# Nanobody edits against a Shewanella cadherin-like domain

The target is a cadherin-like domain-containing protein from Shewanella.

Target sequence: SDIDSTLSVVSFTVNSNTVTAGTTVALEGGSLIINADGSYTFTPNANWNGQVPVITYTTNTGSTATLTINITPVDDPSVLVN

Starting nanobody, numbered sequentially: QVQLQESGGGLVQPGGSLRLSCAASGYTIDDYDTNWVRQAPGEGREWVSGIAAGENITYYADSVKGRFTIARDNVKNTLYLLMDSLKSDDTAVYYCARSKVQSFFTSAFDYWGQGTQVTVSS

The predicted pose of the binder on its target:
């Protein structure tokens, strides 16, 4: 494999808890994992809608960034009509 | 053949709104995660927003949260980005891009559109 090209996530913080990439974190409304390869999944609890608390992740280069996740109710047709 | 084609870009004043479209062909858009990525002149690509395959879960970079809304129309096989409260630093070419997994890193995206220019004059 080519190890020279890899940008990776080292850790992420949500609700003031910092965990290593690849750790599943239980949150209000569901669970979140952010993997070292930059992939992520939020798995919502049944029938939950809302916004996950702000997530900050840190890369192997020292950069940080934030992510917002929304789960909306079924279809909002106002965005589709214009 | 898998294709993504963006449209809806243009020139707009600060505070204005635009709706971008990304028409997918050759596959079913709901089967994959789909993302908007932008690139301002002289800068790298910046992931903006994504929507999860088969789910009504949307993701936003901090720079656009509360102003941009991503949506998917499975009947039209089309992804949208509704951009409100536009600012001059939103000026960029906007691409839609597909991946098998949701990711912040654009190296994970396997098909890209050709892009549509958004210019916020100020």
């Amino acid at each position: 494999s080519d190890i020279d090209s890899t940008l990776s996530v080292v850790s992420f913080t949500v609700n003031s808890n910092t965990v290593t990439a690849g750790t599943t974190v239980a949150l209000e409304g569901g669970s979140l994992i952010i993997n070292a390869d930059g992939s992520y999944t939020f798995t919502p609890n049944a029938n939950w809608n809302g916004q996950v608390p702000v997530i900050t992740y840190t890369t192997n280069t020292g950069s940080t960034a934030t992510l917002t996740i929304n789960i909306t109710p079924v279809d909002d047709p106002s965005v589709l009509v214009n | 053949q898998v294709q993504l084609q963006e449209s809806g870009g243009g020139l707009v004043q600060p505070g204005g709104s635009l709706r971008l479209s990304c028409a997918a062909s050759g596959y079913t858009i709901d089967d994959y995660d789909t993302n908007w990525v932008r690139q301002a002149p002289g800068e790298g690509r910046e992931w903006v927003s994504g929507i999860a395959a088969g789910e009504n879960i949307t993701y936003y970079a901090d720079s656009v949260k509360g102003r941009f809304t991503i949506a998917r129309d499975n009947v039209k096989n089309t992804l949208y980005l509704l951009m409100d409260s536009l600012k001059s630093d939103d000026t960029a070419v906007y691409y839609c891009a597909r991946s098998k997994v949701q990711s912040f890193f654009t190296s994970a995206f396997d098909y890209w559109g050709q892009g549509t220019q958004v210019t916020v004059s100020s």

All structures and effects on binding are predictions from modelled interfaces, not measurements.

## CDR2 and CDR3 along the target's strands

The first variant is T58S+F104L. Binder T58 pairs its backbone with target N70, while F104 lies against target I34, G38, Y40, Y57 and L67. The variant scores above the starting design and becomes the current lead. Both positions keep their backbone hydrogen bonds, and L104 still meets target Y40, Y57 and L67. Leucine may fit this hydrophobic patch more easily, though the edits are not separated here.

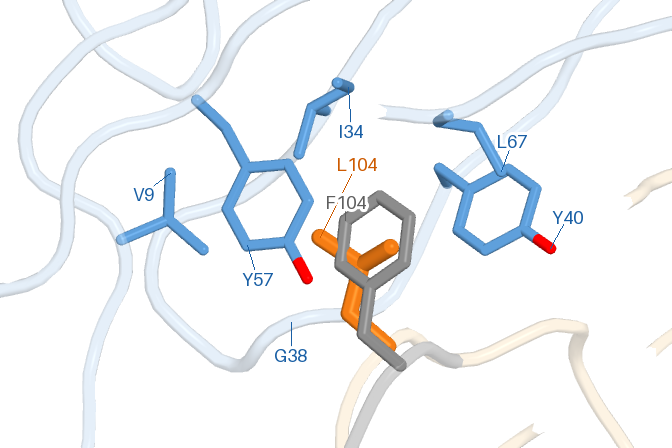
F104L beside target Y40, Y57 and L67, with the old side chain gray, the new one orange and target residues blue. Only one of the repeated predictions is pictured each time, with dashes for its possible hydrogen bonds; the text goes by what most predictions agree on, which may be fewer bonds.

S58Y+L104W enlarges the same positions, which face target N70 and the Y40 patch. It scores far below the current lead. No reliable binding geometry emerges, so crowding by the larger rings is only a guess.

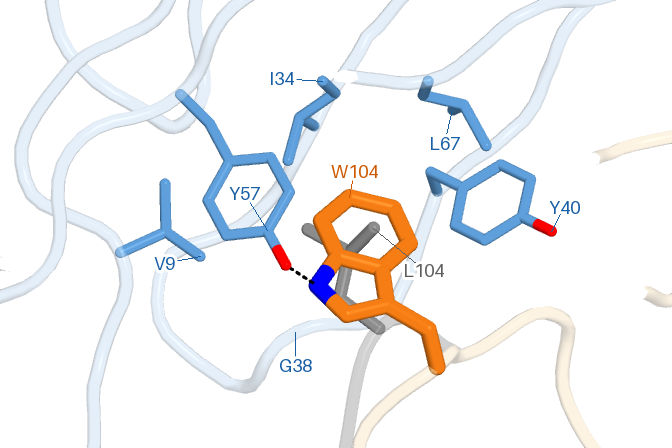
L104W near target I34, Y40, Y57 and L67.

In Q102A+L104F, both outgoing residues touch target Y40, with Q102 also bonding to its backbone. The pair is computed to be unfavorable. A102 preserves those contacts, while F104 reaches target V9 and I34 but leaves L67. Touching more of the patch apparently need not mean fitting it better.

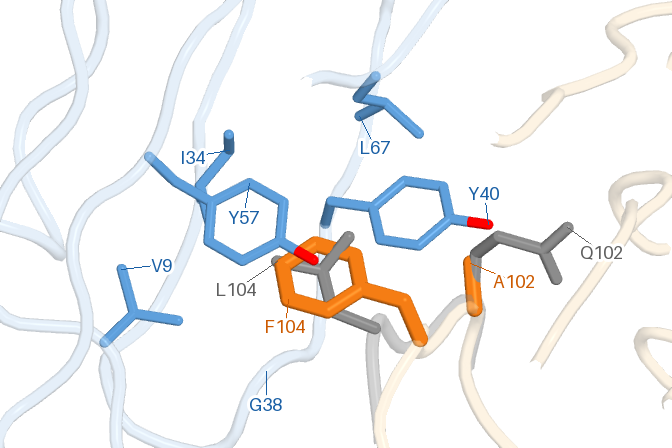
L104F and Q102A with target V9, I34, Y40 and Y57.

N56M+Q102Y replaces an asparagine that hydrogen-bonds to the backbone of target T72 and P73, and the glutamine at target Y40. The result is computed to be strongly unfavorable, and the binder cannot be placed with confidence. Losing the polar amide at 56 or adding bulk at 102 could be responsible.

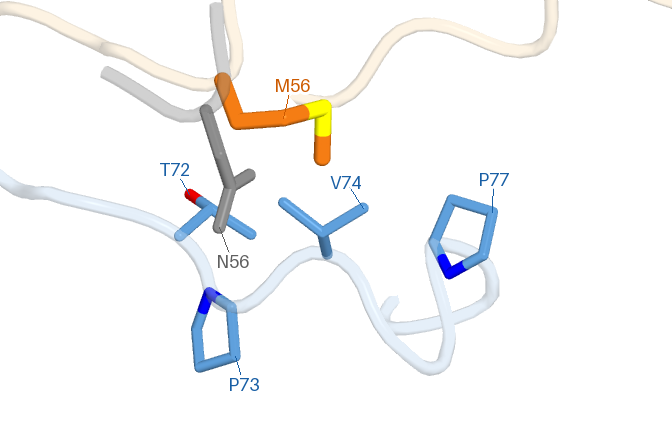
N56M beside target T72, P73 and V74.

S58T+Q102A alters the backbone partners of target N70 and Y40. It scores about level with the current lead, which stays. Both pairings survive; binder R19 gains a bond to the backbone of target L80, and binder Y59 loses target L67. The glutamine side chain seems dispensable here, plausibly because the main chain does the bonding.

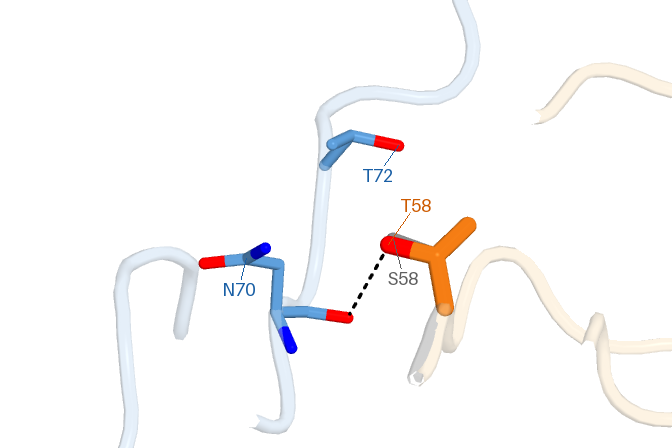
S58T next to target N70 and T72.

S58Y+S103K changes the serine paired with target N70 and another that only grazes target D37 through Y40. This variant falls far below the current lead, and its placement is uncertain. Both variants containing Y58 fare this way, which casts suspicion on tyrosine without isolating it.

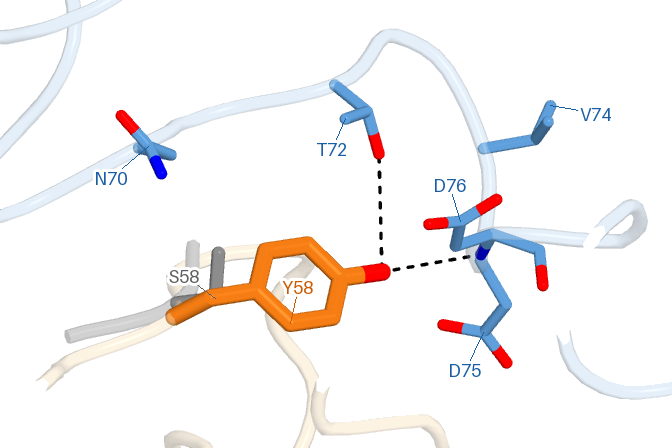
S58Y with target N70, T72 and V74.

## CDR3 around target G38

V101L+F105R edits a valine resting on target S39 and a phenylalanine nestled among target L7, S8, V9, D37 and G38. It is computed to be highly unfavorable. The model finds no dependable complex, though a charged arginine would plausibly suit this partly nonpolar site poorly.

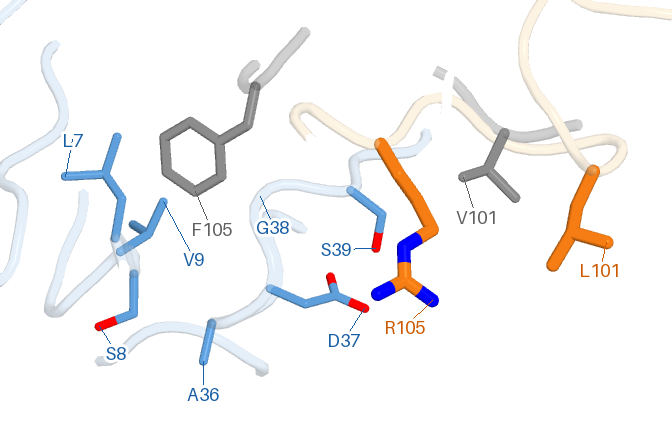
F105R and V101L laid onto the earlier design's pose, near target L7, V9, D37 and S39.

Q102I+F105Y swaps the glutamine against target Y40 and adds a hydroxyl to the ring beside target L7 and V9. It scores well below the current lead, with no trustworthy arrangement to inspect. The hydroxyl may be hard to accommodate, or branching at 102 may disturb the loop.

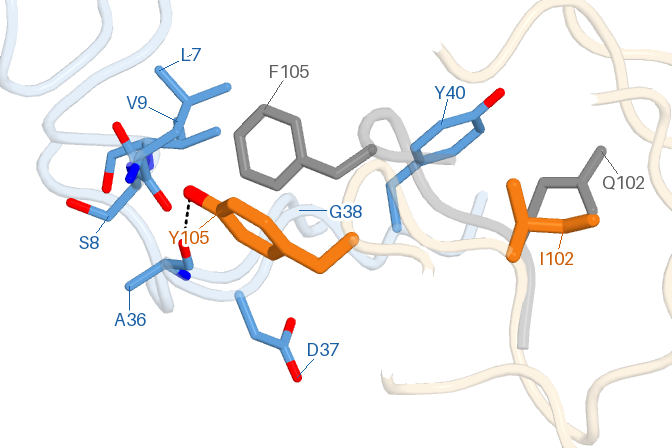
F105Y and Q102I near target L7, V9, G38 and Y40.

Next, V101I+L104F enlarges the residues on target S39 and the Y40 patch. The combination scores below the current lead. I101 still touches S39, F104 again trades target L67 for V9 and I34, and binder Y59 also loses L67. The ring may shift how the patch is covered.

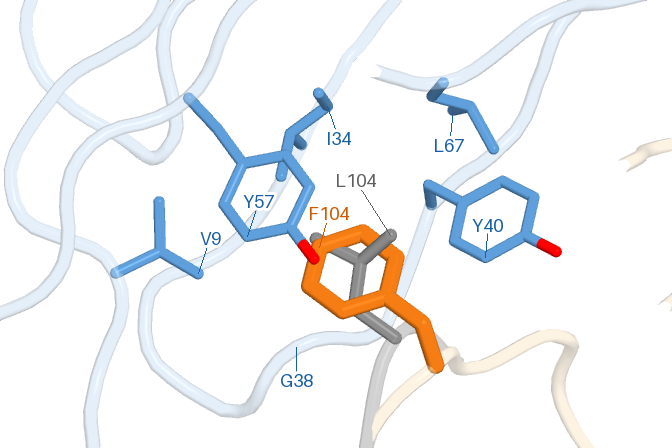
L104F among target V9, I34, Y40 and L67.

S58T+Q102A+L104F changes the residues paired with target N70, Y40 and G38. Together the edits are computed to be strongly unfavorable. All the pairings persist and binder D73 gains target L80, so the contacts do not explain the drop. However, S58T+Q102A alone is neutral, which points to L104F as the cost in this background.

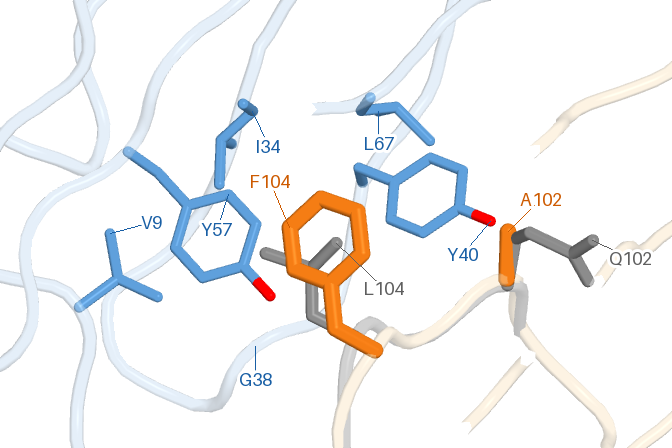
L104F and Q102A beside target G38, Y40, Y57 and L67.

## CDR1 and the base of CDR3

D33N+T34H+K100E involves binder residues with no persistent target contact. It scores above the current lead, and all three edits are carried forward. The new residues make no lasting contact either. An effect on loop shape or local charge is possible, but the interface offers no direct explanation.

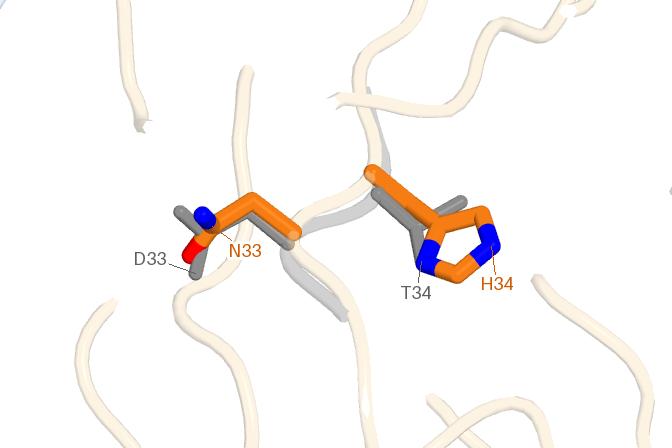
D33N and T34H, with no target residue close enough to draw.

## The CDR2 strand and the CDR3 tip

Y59R+V101T+F105Y replaces the tyrosine lying across target Y40, L67 and I69, the valine on target S39, and the ring by target V9. It scores far below the current lead and yields no convincing docked structure. Arginine facing hydrophobic residues is a likely liability, although each edit adds polarity.

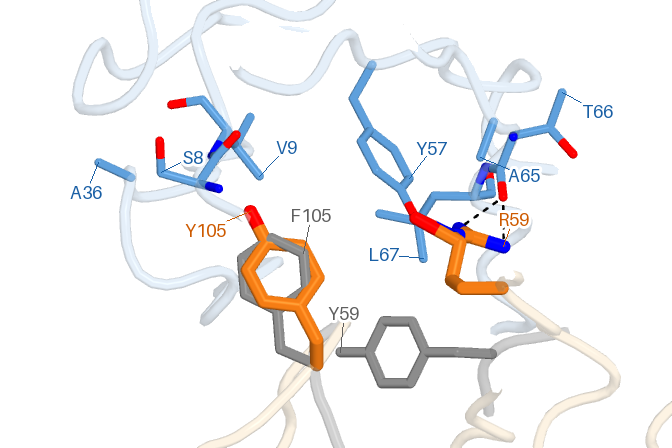
F105Y and Y59R with target S8, V9, Y57 and L67.

S58L+Y59F+F105S alters the contacts with target N70, the L67 and I69 surface, and the L7 to V9 loop, respectively. The computed effect is very unfavorable. L58 and F59 keep their predecessors' contacts, but S105 merely brushes target D37 and G38. Losing the ring's packing probably outweighs new contacts elsewhere with target I71, P73 and D75.

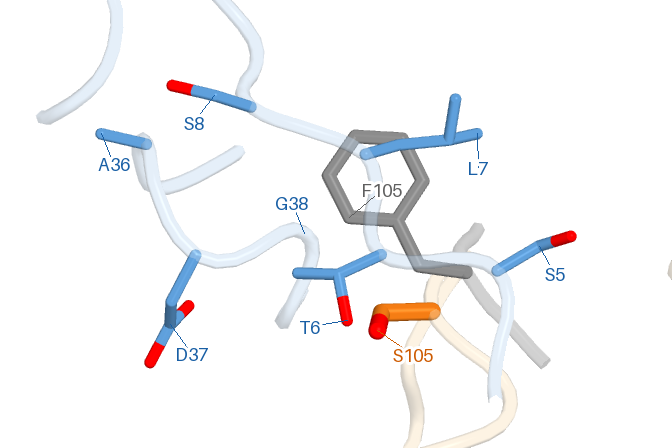
F105S near target L7, S8, D37 and G38.

Y59F+Q102S trims two residues that meet at target Y40, where Q102 makes a hydrogen bond in addition to its backbone pairing. The variant scores below the current lead. F59 packs as tyrosine does, but S102 lacks that additional bond, and binder S103 loses its bond to target G38. Since alanine at 102 can be tolerated, the missing Y59 hydroxyl or a shifted loop may matter more than the lost amide.

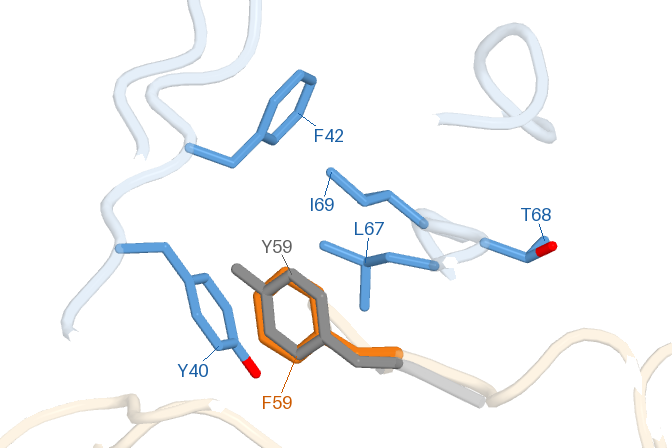
Y59F against target Y40, L67 and I69.

I57V+S103E shortens the isoleucine on target F42 and P44 and replaces the serine bonded to the backbone of target G38. It is computed to be markedly unfavorable. V57 retains its partners, while E103 bonds to the backbone of target S39 and sits close to target D37. Repulsion between the carboxylates is the likeliest cause, though I57V may contribute.

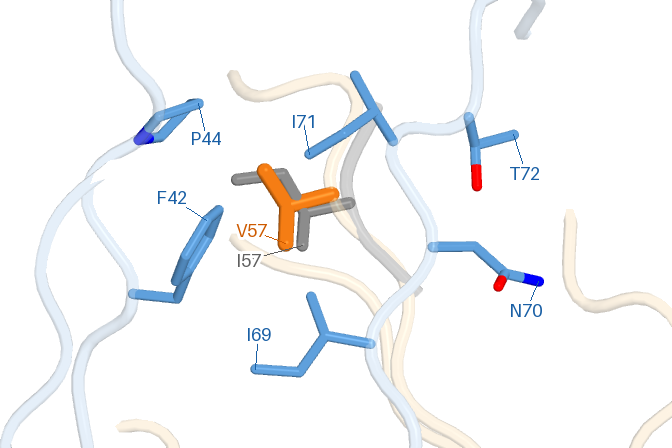
I57V beside target F42, P44 and I71.

## CDR2 near target T72

E55A+S58Q changes a glutamate with no stable target contact and the serine that holds target N70 through backbone alone. The pair is computed to be favorable and joins the current lead. Q58 keeps the pairing and adds hydrogen bonds to target N70 and T72, while binder N56 and I57 pick up target P73 and I71. Glutamine's flexible amide probably reaches partners that serine cannot. A55 stays off the interface, but removing a negative charge may also help against this acidic target.

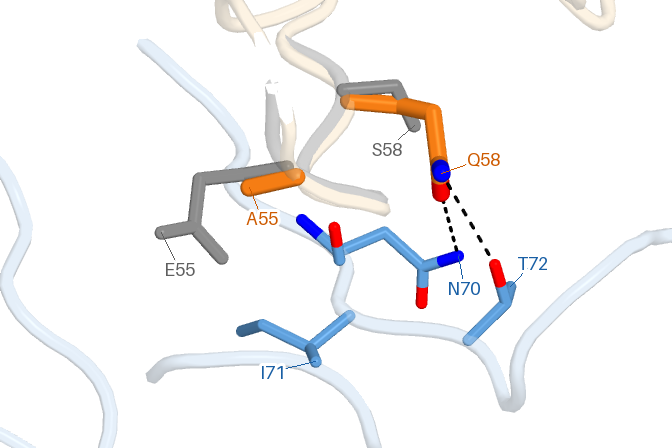
S58Q and E55A with target N70, I71 and T72.

N56S+S103T edits the asparagine engaging target T72, P73 and V74, along with the serine bonded to target G38. It scores below the current lead. T103 keeps its bond, whereas S56 retains only the T72 pairing, and binder A71 loses target V79. Serine may be too short to replace asparagine here.

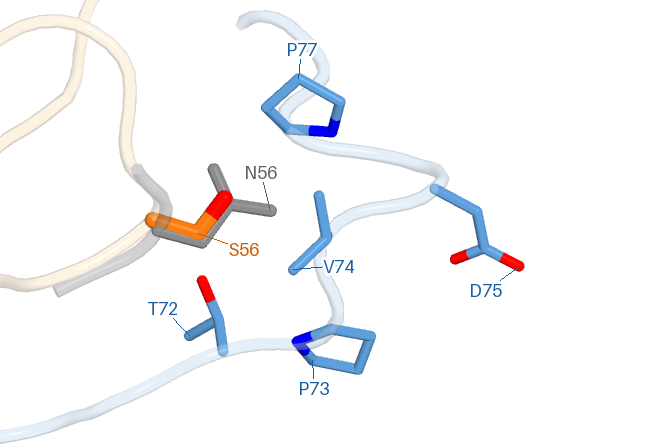
N56S near target T72, P73 and V74.

## The hydrophobic face around target Y40

Y59W+L104I+F105Y changes two residues covering target Y40 and L67, plus the ring spanning target L7 to V9, D37, G38 and T59. This scores far below the current lead. W59 additionally reaches target L32 and F42, and I104 holds the patch, but Y105 loses target S8 and T59. Every variant with F105Y drops sharply, suggesting a poorly tolerated hydroxyl, although that edit never appears alone.

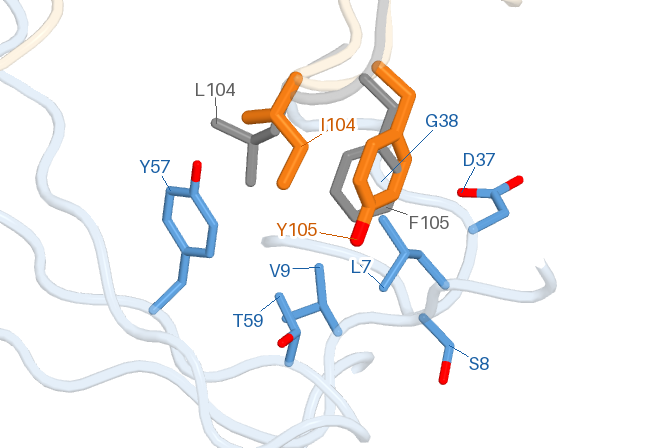
F105Y and L104I among target L7, S8, V9, Y57 and T59.

## The whole interface

The best design carries D33N+T34H+E55A+T58Q+K100E+F104L relative to the start. It scores far above the starting nanobody, and its interface is predicted with confidence.

Final sequence: QVQLQESGGGLVQPGGSLRLSCAASGYTIDDYNHNWVRQAPGEGREWVSGIAAGANIQYYADSVKGRFTIARDNVKNTLYLLMDSLKSDDTAVYYCARSEVQSLFTSAFDYWGQGTQVTVSS

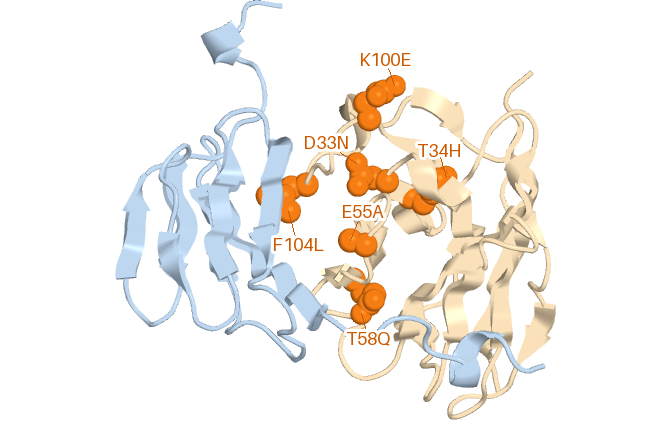
The final complex, with the target pale blue, the binder pale orange and side chains that differ from the start as orange spheres.

The predictions favor a binder that pairs backbone to backbone with the target: binder 56, 58 and 60 with target T72, N70 and T68, and binder 102 and 104 with target Y40 and G38. Framework residues add contacts at target V79 and L80.

Along CDR2, they favor amides at 56 and 58 for hydrogen bonding, with I57 and Y59 covering nonpolar surface. In CDR3, they favor a small neutral residue at 103, leucine over phenylalanine at 104, and phenylalanine at 105. Binder N33, H34 and E100 are favored as a group, for reasons that remain unclear.

The choices to avoid, mostly inferred from combined edits, are aromatic bulk at 58 or 104, charge at 59 or 103 (notably an acid beside target D37), and small, polar or charged replacements for binder F105.